# Reading a minibinder interface, swap by swap

The target is a GntR C-terminal domain-containing protein from Mobiluncus.

Target sequence: MVSNEYEDYFDTVLYDVFYEAGTMLGGWLVAAKREALARGNIAAAAEYEAEHIAMLDERDDVGAFDRVAQIAKIEQWHVRCAELDAQKVLVAS

Starting binder sequence: SPIKIPELLELLEELIEEAEKVLGKNSKQTNELKILLKVALEAGDKVAVYRTVKRAARILRKMDPENAEKFDKLEKKILDALAKV

Modelled complex:
Amino acid sequence: MVSNEYEDYFDTVLYDVFYEAGTMLGGWLVAAKREALARGNIAAAAEYEAEHIAMLDERDDVGAFDRVAQIAKIEQWHVRCAELDAQKVLVAS
Amino acid sequence: SPIKIPELLELLEELIEEAEKVLGKNSKQTNELKILLKVALEAGDKVAVYRTVKRAARILRKMDPENAEKFDKLEKKILDALAKV
């Protein structure tokens, strides 16, 4: 969802929000990797790790004041966090 | 009440000088940092000062990675001074 929430943010504030959205996704990916290892699914764990590394590379590639790219990534990463959250509930039950 | 600790204010001025060097003296982003710090200090809002300093340092490390150690050290000095307030 492209939100009017971000349109009024200072560039410096938006960059921080963008950066921390990546950190949040990283936390979910680490948790998913740990859960896959606990199940003995080494292939899934490797995929979560690769996704995490790719996200960090994407974050590093986005310019500090590139508002359009930052907003798109925030939304993309929030969706991915929600998907991982939903997977956790199904696996834990 | 406004935050007026001289040690902290001197360090924050150093941070703004670094931002001016890296981002430009009259750049939009330098002015944003000045506004955020002024408002936080006048409001006595230590959390807002803390967040603004961390945001500034992160941007400076991104924009001028060759000087990242300098920015890290300045950030630490500011956060240590802020913890005393």
């Amino acid at each position: 969802m492209v939100s009017n929430e971000y349109e009024d943010y200072f560039d410096t504030v938006l960059y921080d929000v963008f950066y921390e959205a990546g950190t949040m996704l990283g936390g979910w990916l680490v948790a998913a990797k740990r859960e896959a290892l606990a199940r003995g699914n080494i292939a899934a764990a490797a995929e979560y790790e690769a996704e995490h590394i790719a996200m960090l590379d994407e974050r590093d590639d986005v310019g500090a004041f590139d508002r359009v790219a930052q907003i798109a990534k925030i939304e993309q990463w929030h969706v991915r966090c929600a998907e991982l959250d939903a997977q956790k509930v199904l696996v834990a039950s | 009440s406004p935050i007026k600790i001289p040690e902290l204010l001197e360090l924050l001025e150093e941070l703004i000088e670094e931002a001016e060097k890296v981002l430009g003296k009259n750049s939009k982003q330098t002015n944003e940092l000045k506004i955020l710090l002024k408002v936080a200090l006048e409001a006595g809002d230590k959390v807002a000062v803390y967040r603004t300093v961390k945001r500034a340092a992160r941007i400076l490390r991104k924009m001028d990675p060759e000087n990242a150690e300098k920015f890290d050290k300045l950030e630490k000095k500011i956060l240590d001074a802020l913890a005393k307030v």

Every structure and outcome here is computed from models of the binding interface, not measured.

## Step 1

Would a binder with Q to Y at position 29, L to I at position 41 and K to E at position 73 bind less well than the starting design?

Result: Yes, it is predicted to bind far less well.

Q29, on the binder's second helix, hydrogen-bonds to target D11 and rests against T12 and F65, while binder L41 and K73 make no lasting contact. The variant cannot be placed reliably. Putting a bulky ring in place of the amide is the likeliest cause, though that swap is not tested alone.

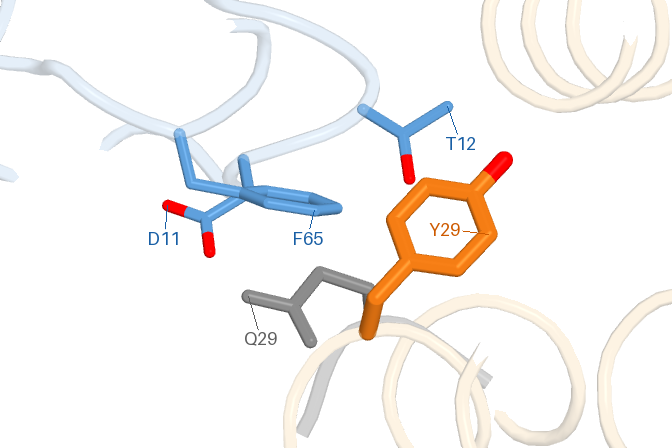
Q to Y at position 29 beside target D11, T12 and F65, with the old side chain gray, the new one orange and target residues blue. Dashes in these pictures mark polar contacts in a single prediction; the description keeps to bonds found in a majority of the models.

## Step 2

Do L to V at position 23, R to Y at position 58 and M to Q at position 63 together raise, lower or preserve binding?

Result: They lower predicted binding sharply.

In the starting binder, L23 meets target F65, and M63 grazes A64 and F65. Binder R58, on the third helix, lies against target Y15 and Y19 and forms salt bridges with D16 and E20. Tyrosine cannot supply that charge, but any of these swaps could explain why no dependable complex emerges.

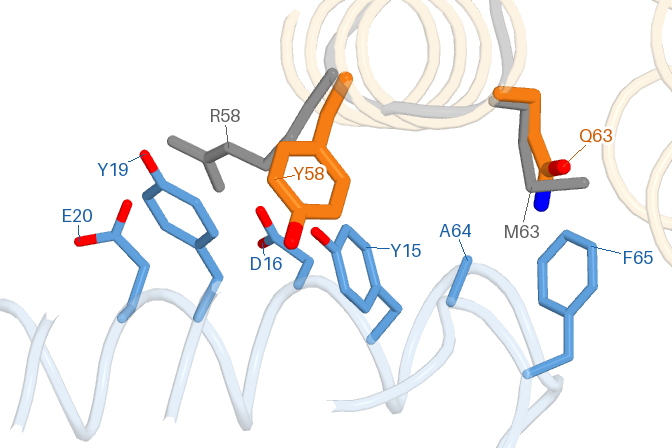
R to Y at position 58 and M to Q at position 63, overlaid on the earlier pose near target Y15, D16, Y19, E20 and F65.

## Step 3

With E to Q at position 32, L to Q at position 33 and M to L at position 63, does the binder become less sticky?

Result: Yes, it is modelled as much less sticky.

Binder E32, on the second helix, touches target F10 and D11, hydrogen-bonds to the backbone of D11 and T12, and also bonds to the T12 side chain. Binder L33 leans on T12 too. The glutamines remove a charge and make a greasy contact polar, either of which might leave the variant's placement so uncertain.

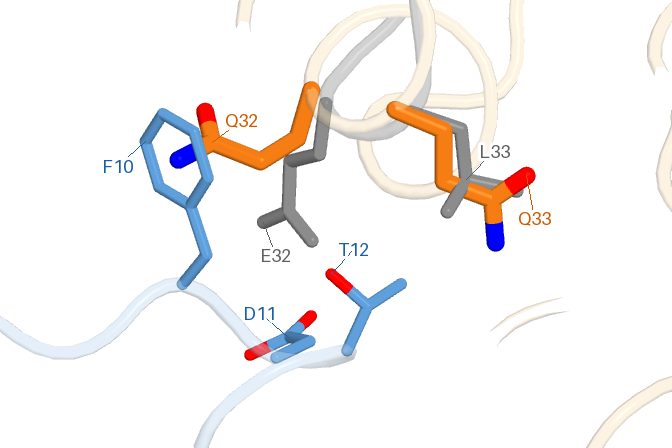
E to Q at position 32 and L to Q at position 33, overlaid on the earlier pose near target F10, D11 and T12.

## Step 4

What is the expected outcome of E to Q at position 32, I to V at position 35 and I to E at position 59?

Result: Probably greatly diminished binding.

Binder I35 touches target F10, and binder I59 nestles against T12, Y15 and F65. Besides neutralizing E32, the swaps shorten one hydrophobic side chain and put a charge beside aromatic rings. No convincing arrangement appears, and the blame cannot be divided.

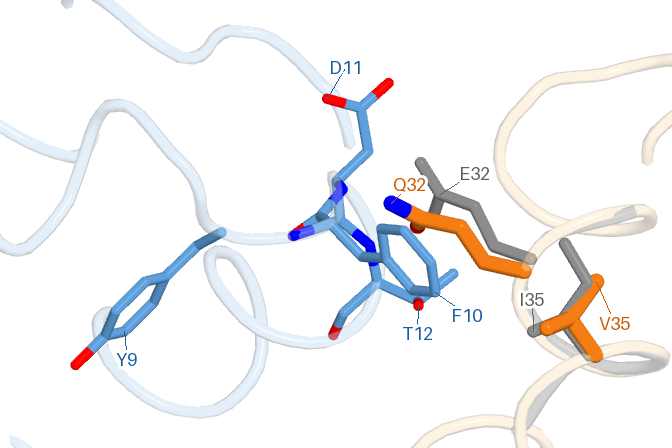
E to Q at position 32 and I to V at position 35, overlaid on the earlier pose near target Y9, F10, D11 and T12.

## Step 5

Is the binder worse after I to N at position 59 alone?

Result: Yes, it is predicted to bind far worse.

From the third helix, I59 offers a nonpolar surface to target T12, Y15 and F65. With asparagine there, the binder has no well-defined seat. This patch probably wants hydrocarbon, since burying an amide costs it favorable bonds to water.

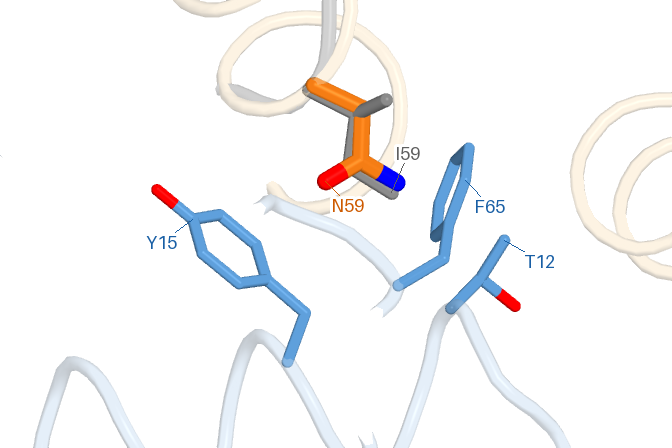
I to N at position 59, overlaid on the earlier pose near target T12, Y15 and F65.

## Step 6

Would the variant with E to I at position 32 bind less well than the best design so far?

Result: Yes, far less well in the prediction.

Binder E32 sits near the like charge of target D11, so removing it might seem helpful. But isoleucine's side chain cannot accept hydrogen bonds from D11 and T12, and the model finds no trustworthy fit. Those bonds appear to outweigh the repulsion.

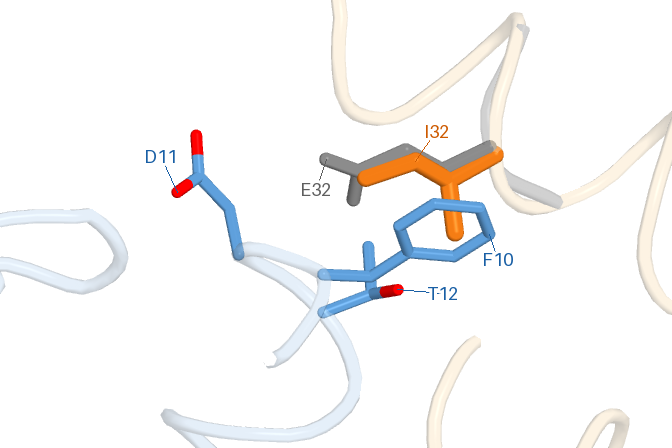
E to I at position 32, overlaid on the earlier pose near target F10, D11 and T12.

## Step 7

Does L to V at position 23 raise, lower or preserve binding?

Result: It lowers computed binding steeply.

L23 reaches from the binder's first helix to F65 in a target loop. Valine is also hydrophobic, yet the variant's position on the target is unresolved. Being shorter and branched close to the backbone, valine may miss the ring or suit the helix poorly.

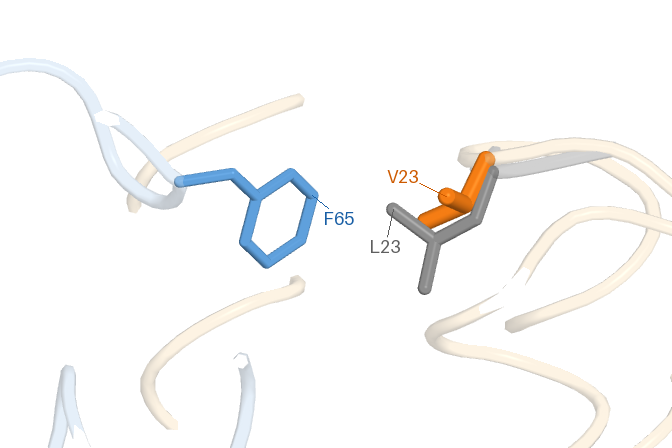
L to V at position 23, overlaid on the earlier pose near target F65.

## Step 8

With L to K at position 23, R to K at position 58 and M to Q at position 63, does the binder become less sticky?

Result: Yes, it is expected to be much less sticky.

Lysine at 23 brings a charge to where leucine meets target F65. At 58 it keeps the charge facing target D16 and E20, but lacks arginine's flat end, which suits rings like Y15 and Y19. Without a reliable complex, both remain only suspects.

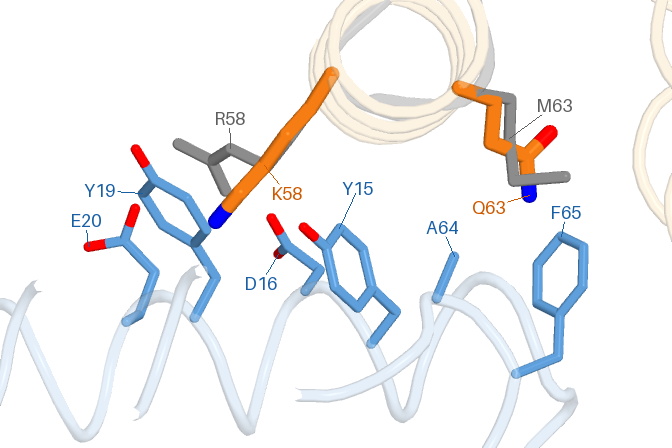
R to K at position 58 and M to Q at position 63, overlaid on the earlier pose near target Y15, D16, Y19, E20 and F65.

## Step 9

What is the expected outcome of E to D at position 32?

Result: Probably much weaker binding.

Aspartate keeps the charge but is one carbon shorter, and the binder no longer docks convincingly. Charge alone is therefore not enough. Glutamate's length probably lets its carboxylate reach the backbone of target D11 and T12.

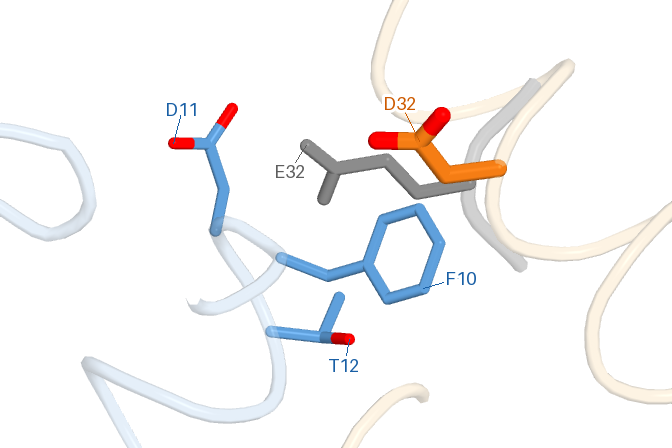
E to D at position 32 beside target F10, D11 and T12.

## Step 10

Is the binder worse after Q to K at position 29, L to F at position 33 and M to Y at position 63?

Result: Yes, its modelled binding is far worse.

Binder Q29 and L33 both touch target T12, while Q29 and M63 border F65. Lysine could in principle pair with target D11, but the new rings may crowd this area, and no clear binding mode is found. The starting design remains the best design so far.

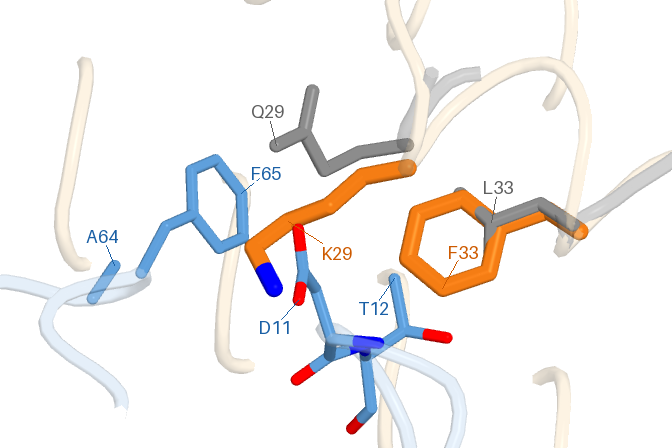
Q to K at position 29 and L to F at position 33, overlaid on the earlier pose near target D11, T12, A64 and F65.

## Step 11

Would the variant with E to K at position 66 bind less well than the best design so far?

Result: No, it is predicted to bind better.

Position 66 lies in a binder loop, and neither residue keeps in touch with the target, so contacts do not explain the gain. A more positive binder may suit this acidic site from a distance. K66 is carried forward.

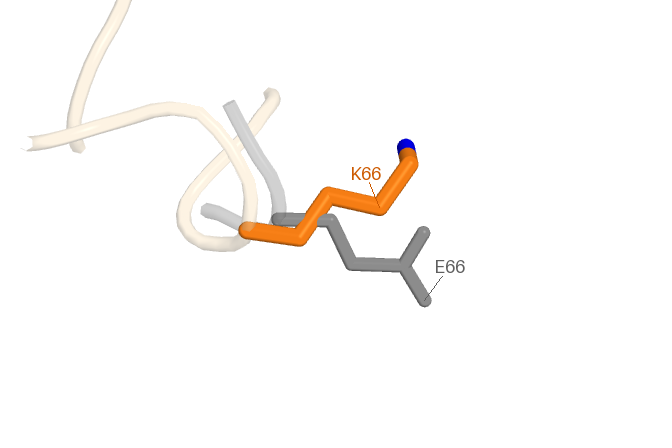
E to K at position 66, with no target residue near enough to draw.

## Step 12

Do L to I at position 9, L to G at position 36 and R to T at position 55 together raise, lower or preserve binding?

Result: They raise predicted binding.

Binder position 9 has no steady contact before or after, and glycine at 36 gives up leucine's contact with target F10. On the third helix, R55 touches target V13 and forms a salt bridge with D16, whereas T55 sits against D16 and hydrogen-bonds to it.

Other binder residues adjust. R51 takes up a salt bridge with target D16 as R58 loses its own, K62 leaves target Y15 and lies against A64, and Q29 slips off target T12. The smaller threonine may make room for R51, but no swap can be credited alone. All three are carried forward.

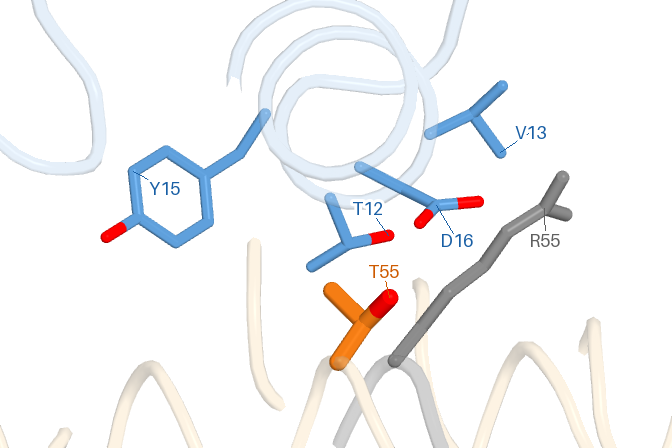
R to T at position 55 beside target T12, V13, Y15 and D16.

## Step 13

With T to S at position 55, does the binder become less sticky?

Result: Yes, it is computed to be far less sticky.

Serine keeps the hydroxyl but loses threonine's hold on target D16. The binder shifts, and its E32 loses both packing against target D11 and hydrogen bonds to T12. Threonine's methyl group may help orient the hydroxyl and fill space beside D16. T55 stays.

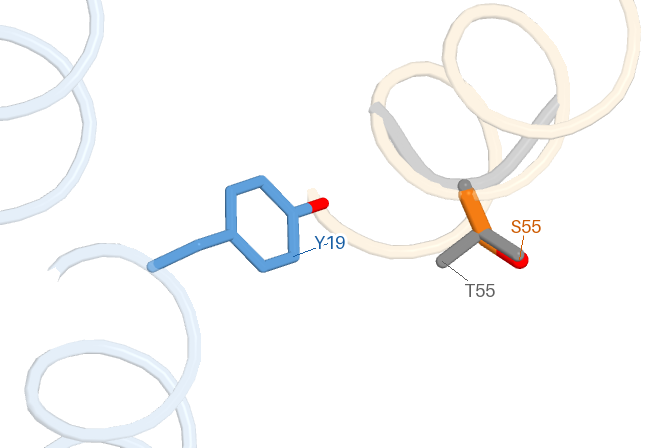
T to S at position 55 near target Y19, with the old binder overlaid on the new pose.

## Step 14

What is the expected outcome of E to W at position 32, I to V at position 35 and R to I at position 58?

Result: Probably severely diminished binding.

Tryptophan removes the carboxylate that bonds to target D11 and T12, valine offers less surface to F10, and isoleucine has less reach toward Y15 and Y19. The model cannot settle on a complex. Earlier steps suggest that losing E32 could suffice, though the other swaps may contribute.

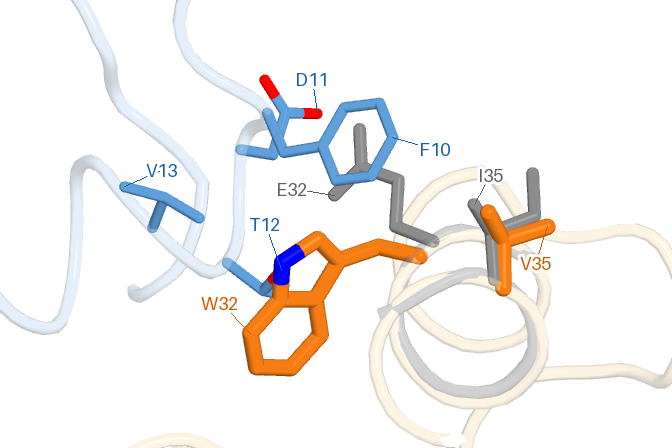
E to W at position 32 and I to V at position 35, overlaid on the earlier pose near target F10, D11, T12 and V13.

## Step 15

Is the binder worse after E to V at position 32, R to H at position 58 and K to R at position 62?

Result: Yes, it is predicted to bind far worse.

Binder K62 hydrogen-bonds to the backbone of target D60 and V62 and lies along G63 and A64. Arginine's broader tip may fit there poorly, and histidine shortens the side chain facing target Y15 and Y19. With E32 also gone and no credible placement, neither can be judged separately.

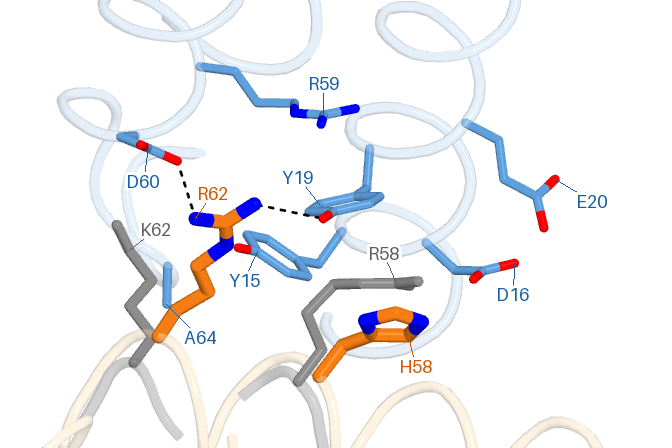
K to R at position 62 and R to H at position 58 beside target Y15, D16, Y19, E20, R59, D60 and A64.

## Step 16

Would a variant with I to N at position 5, G to L at position 36 and D to S at position 72 bind less well than the best design so far?

Result: No, it is expected to bind better.

Where glycine makes no steady contact, the restored L36 presses against target F10 and V13, and binder Q29 regains its contact with T12. Binder positions 5, in a loop, and 72, in the fourth helix, stay off the interface. Covering the hydrophobic patch is a plausible cause, though it is not isolated. All three swaps are kept.

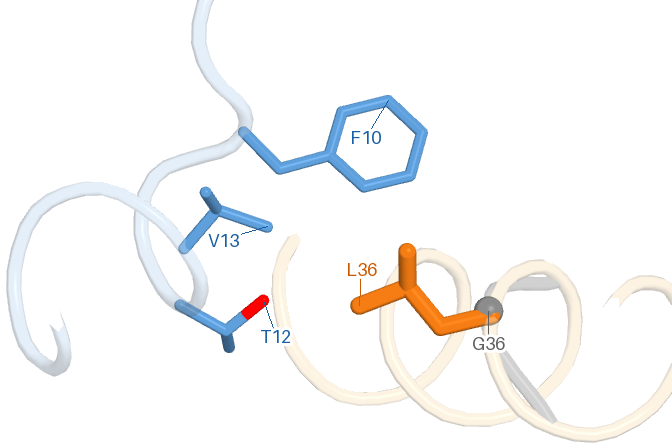
G to L at position 36 beside target F10, T12 and V13.

## What this target wants

The design from step 16 is the best overall, with far better predicted binding than the start. It carries I to N at position 5, L to I at position 9, R to T at position 55, E to K at position 66 and D to S at position 72.

Final binder sequence: SPIKNPELIELLEELIEEAEKVLGKNSKQTNELKILLKVALEAGDKVAVYRTVKTAARILRKMDPKNAEKFSKLEKKILDALAKV

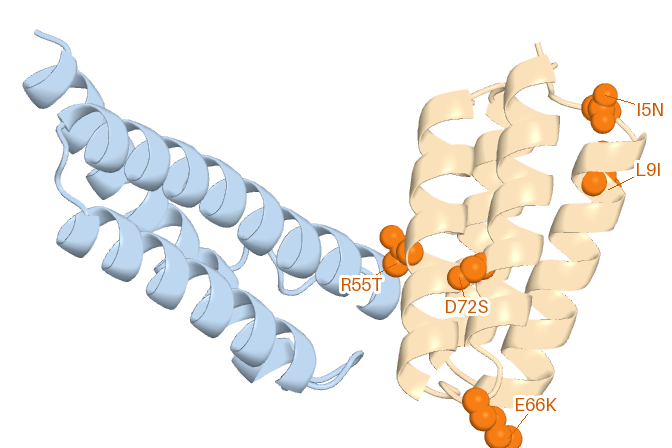
The final complex, with the target pale blue, the binder pale orange and side chains that differ from the start as orange spheres.

The predictions favor a glutamate at binder position 32, long enough to hydrogen-bond to target D11 and T12, with binder K28 and Q29 also engaging D11. Around it they favor hydrophobic side chains on the binder: L23 against F65, I59 against T12, Y15 and F65, L33 against T12, and I35 and L36 over F10.

Along the binder's third helix, the favored design pairs R51 with acidic D16 and E20, bonds T55 to D16, lays R58 against Y15 and Y19, and points K62 at the backbone of D60 and V62. Away from the interface, lysine is preferred to glutamate at binder position 66.

Single swaps give the clearest predictions of what to avoid: valine at 23, aspartate or isoleucine at 32, serine at 55 and asparagine at 59. At positions 23, 32 and 55, even a similar side chain just one carbon smaller costs much of the predicted binding.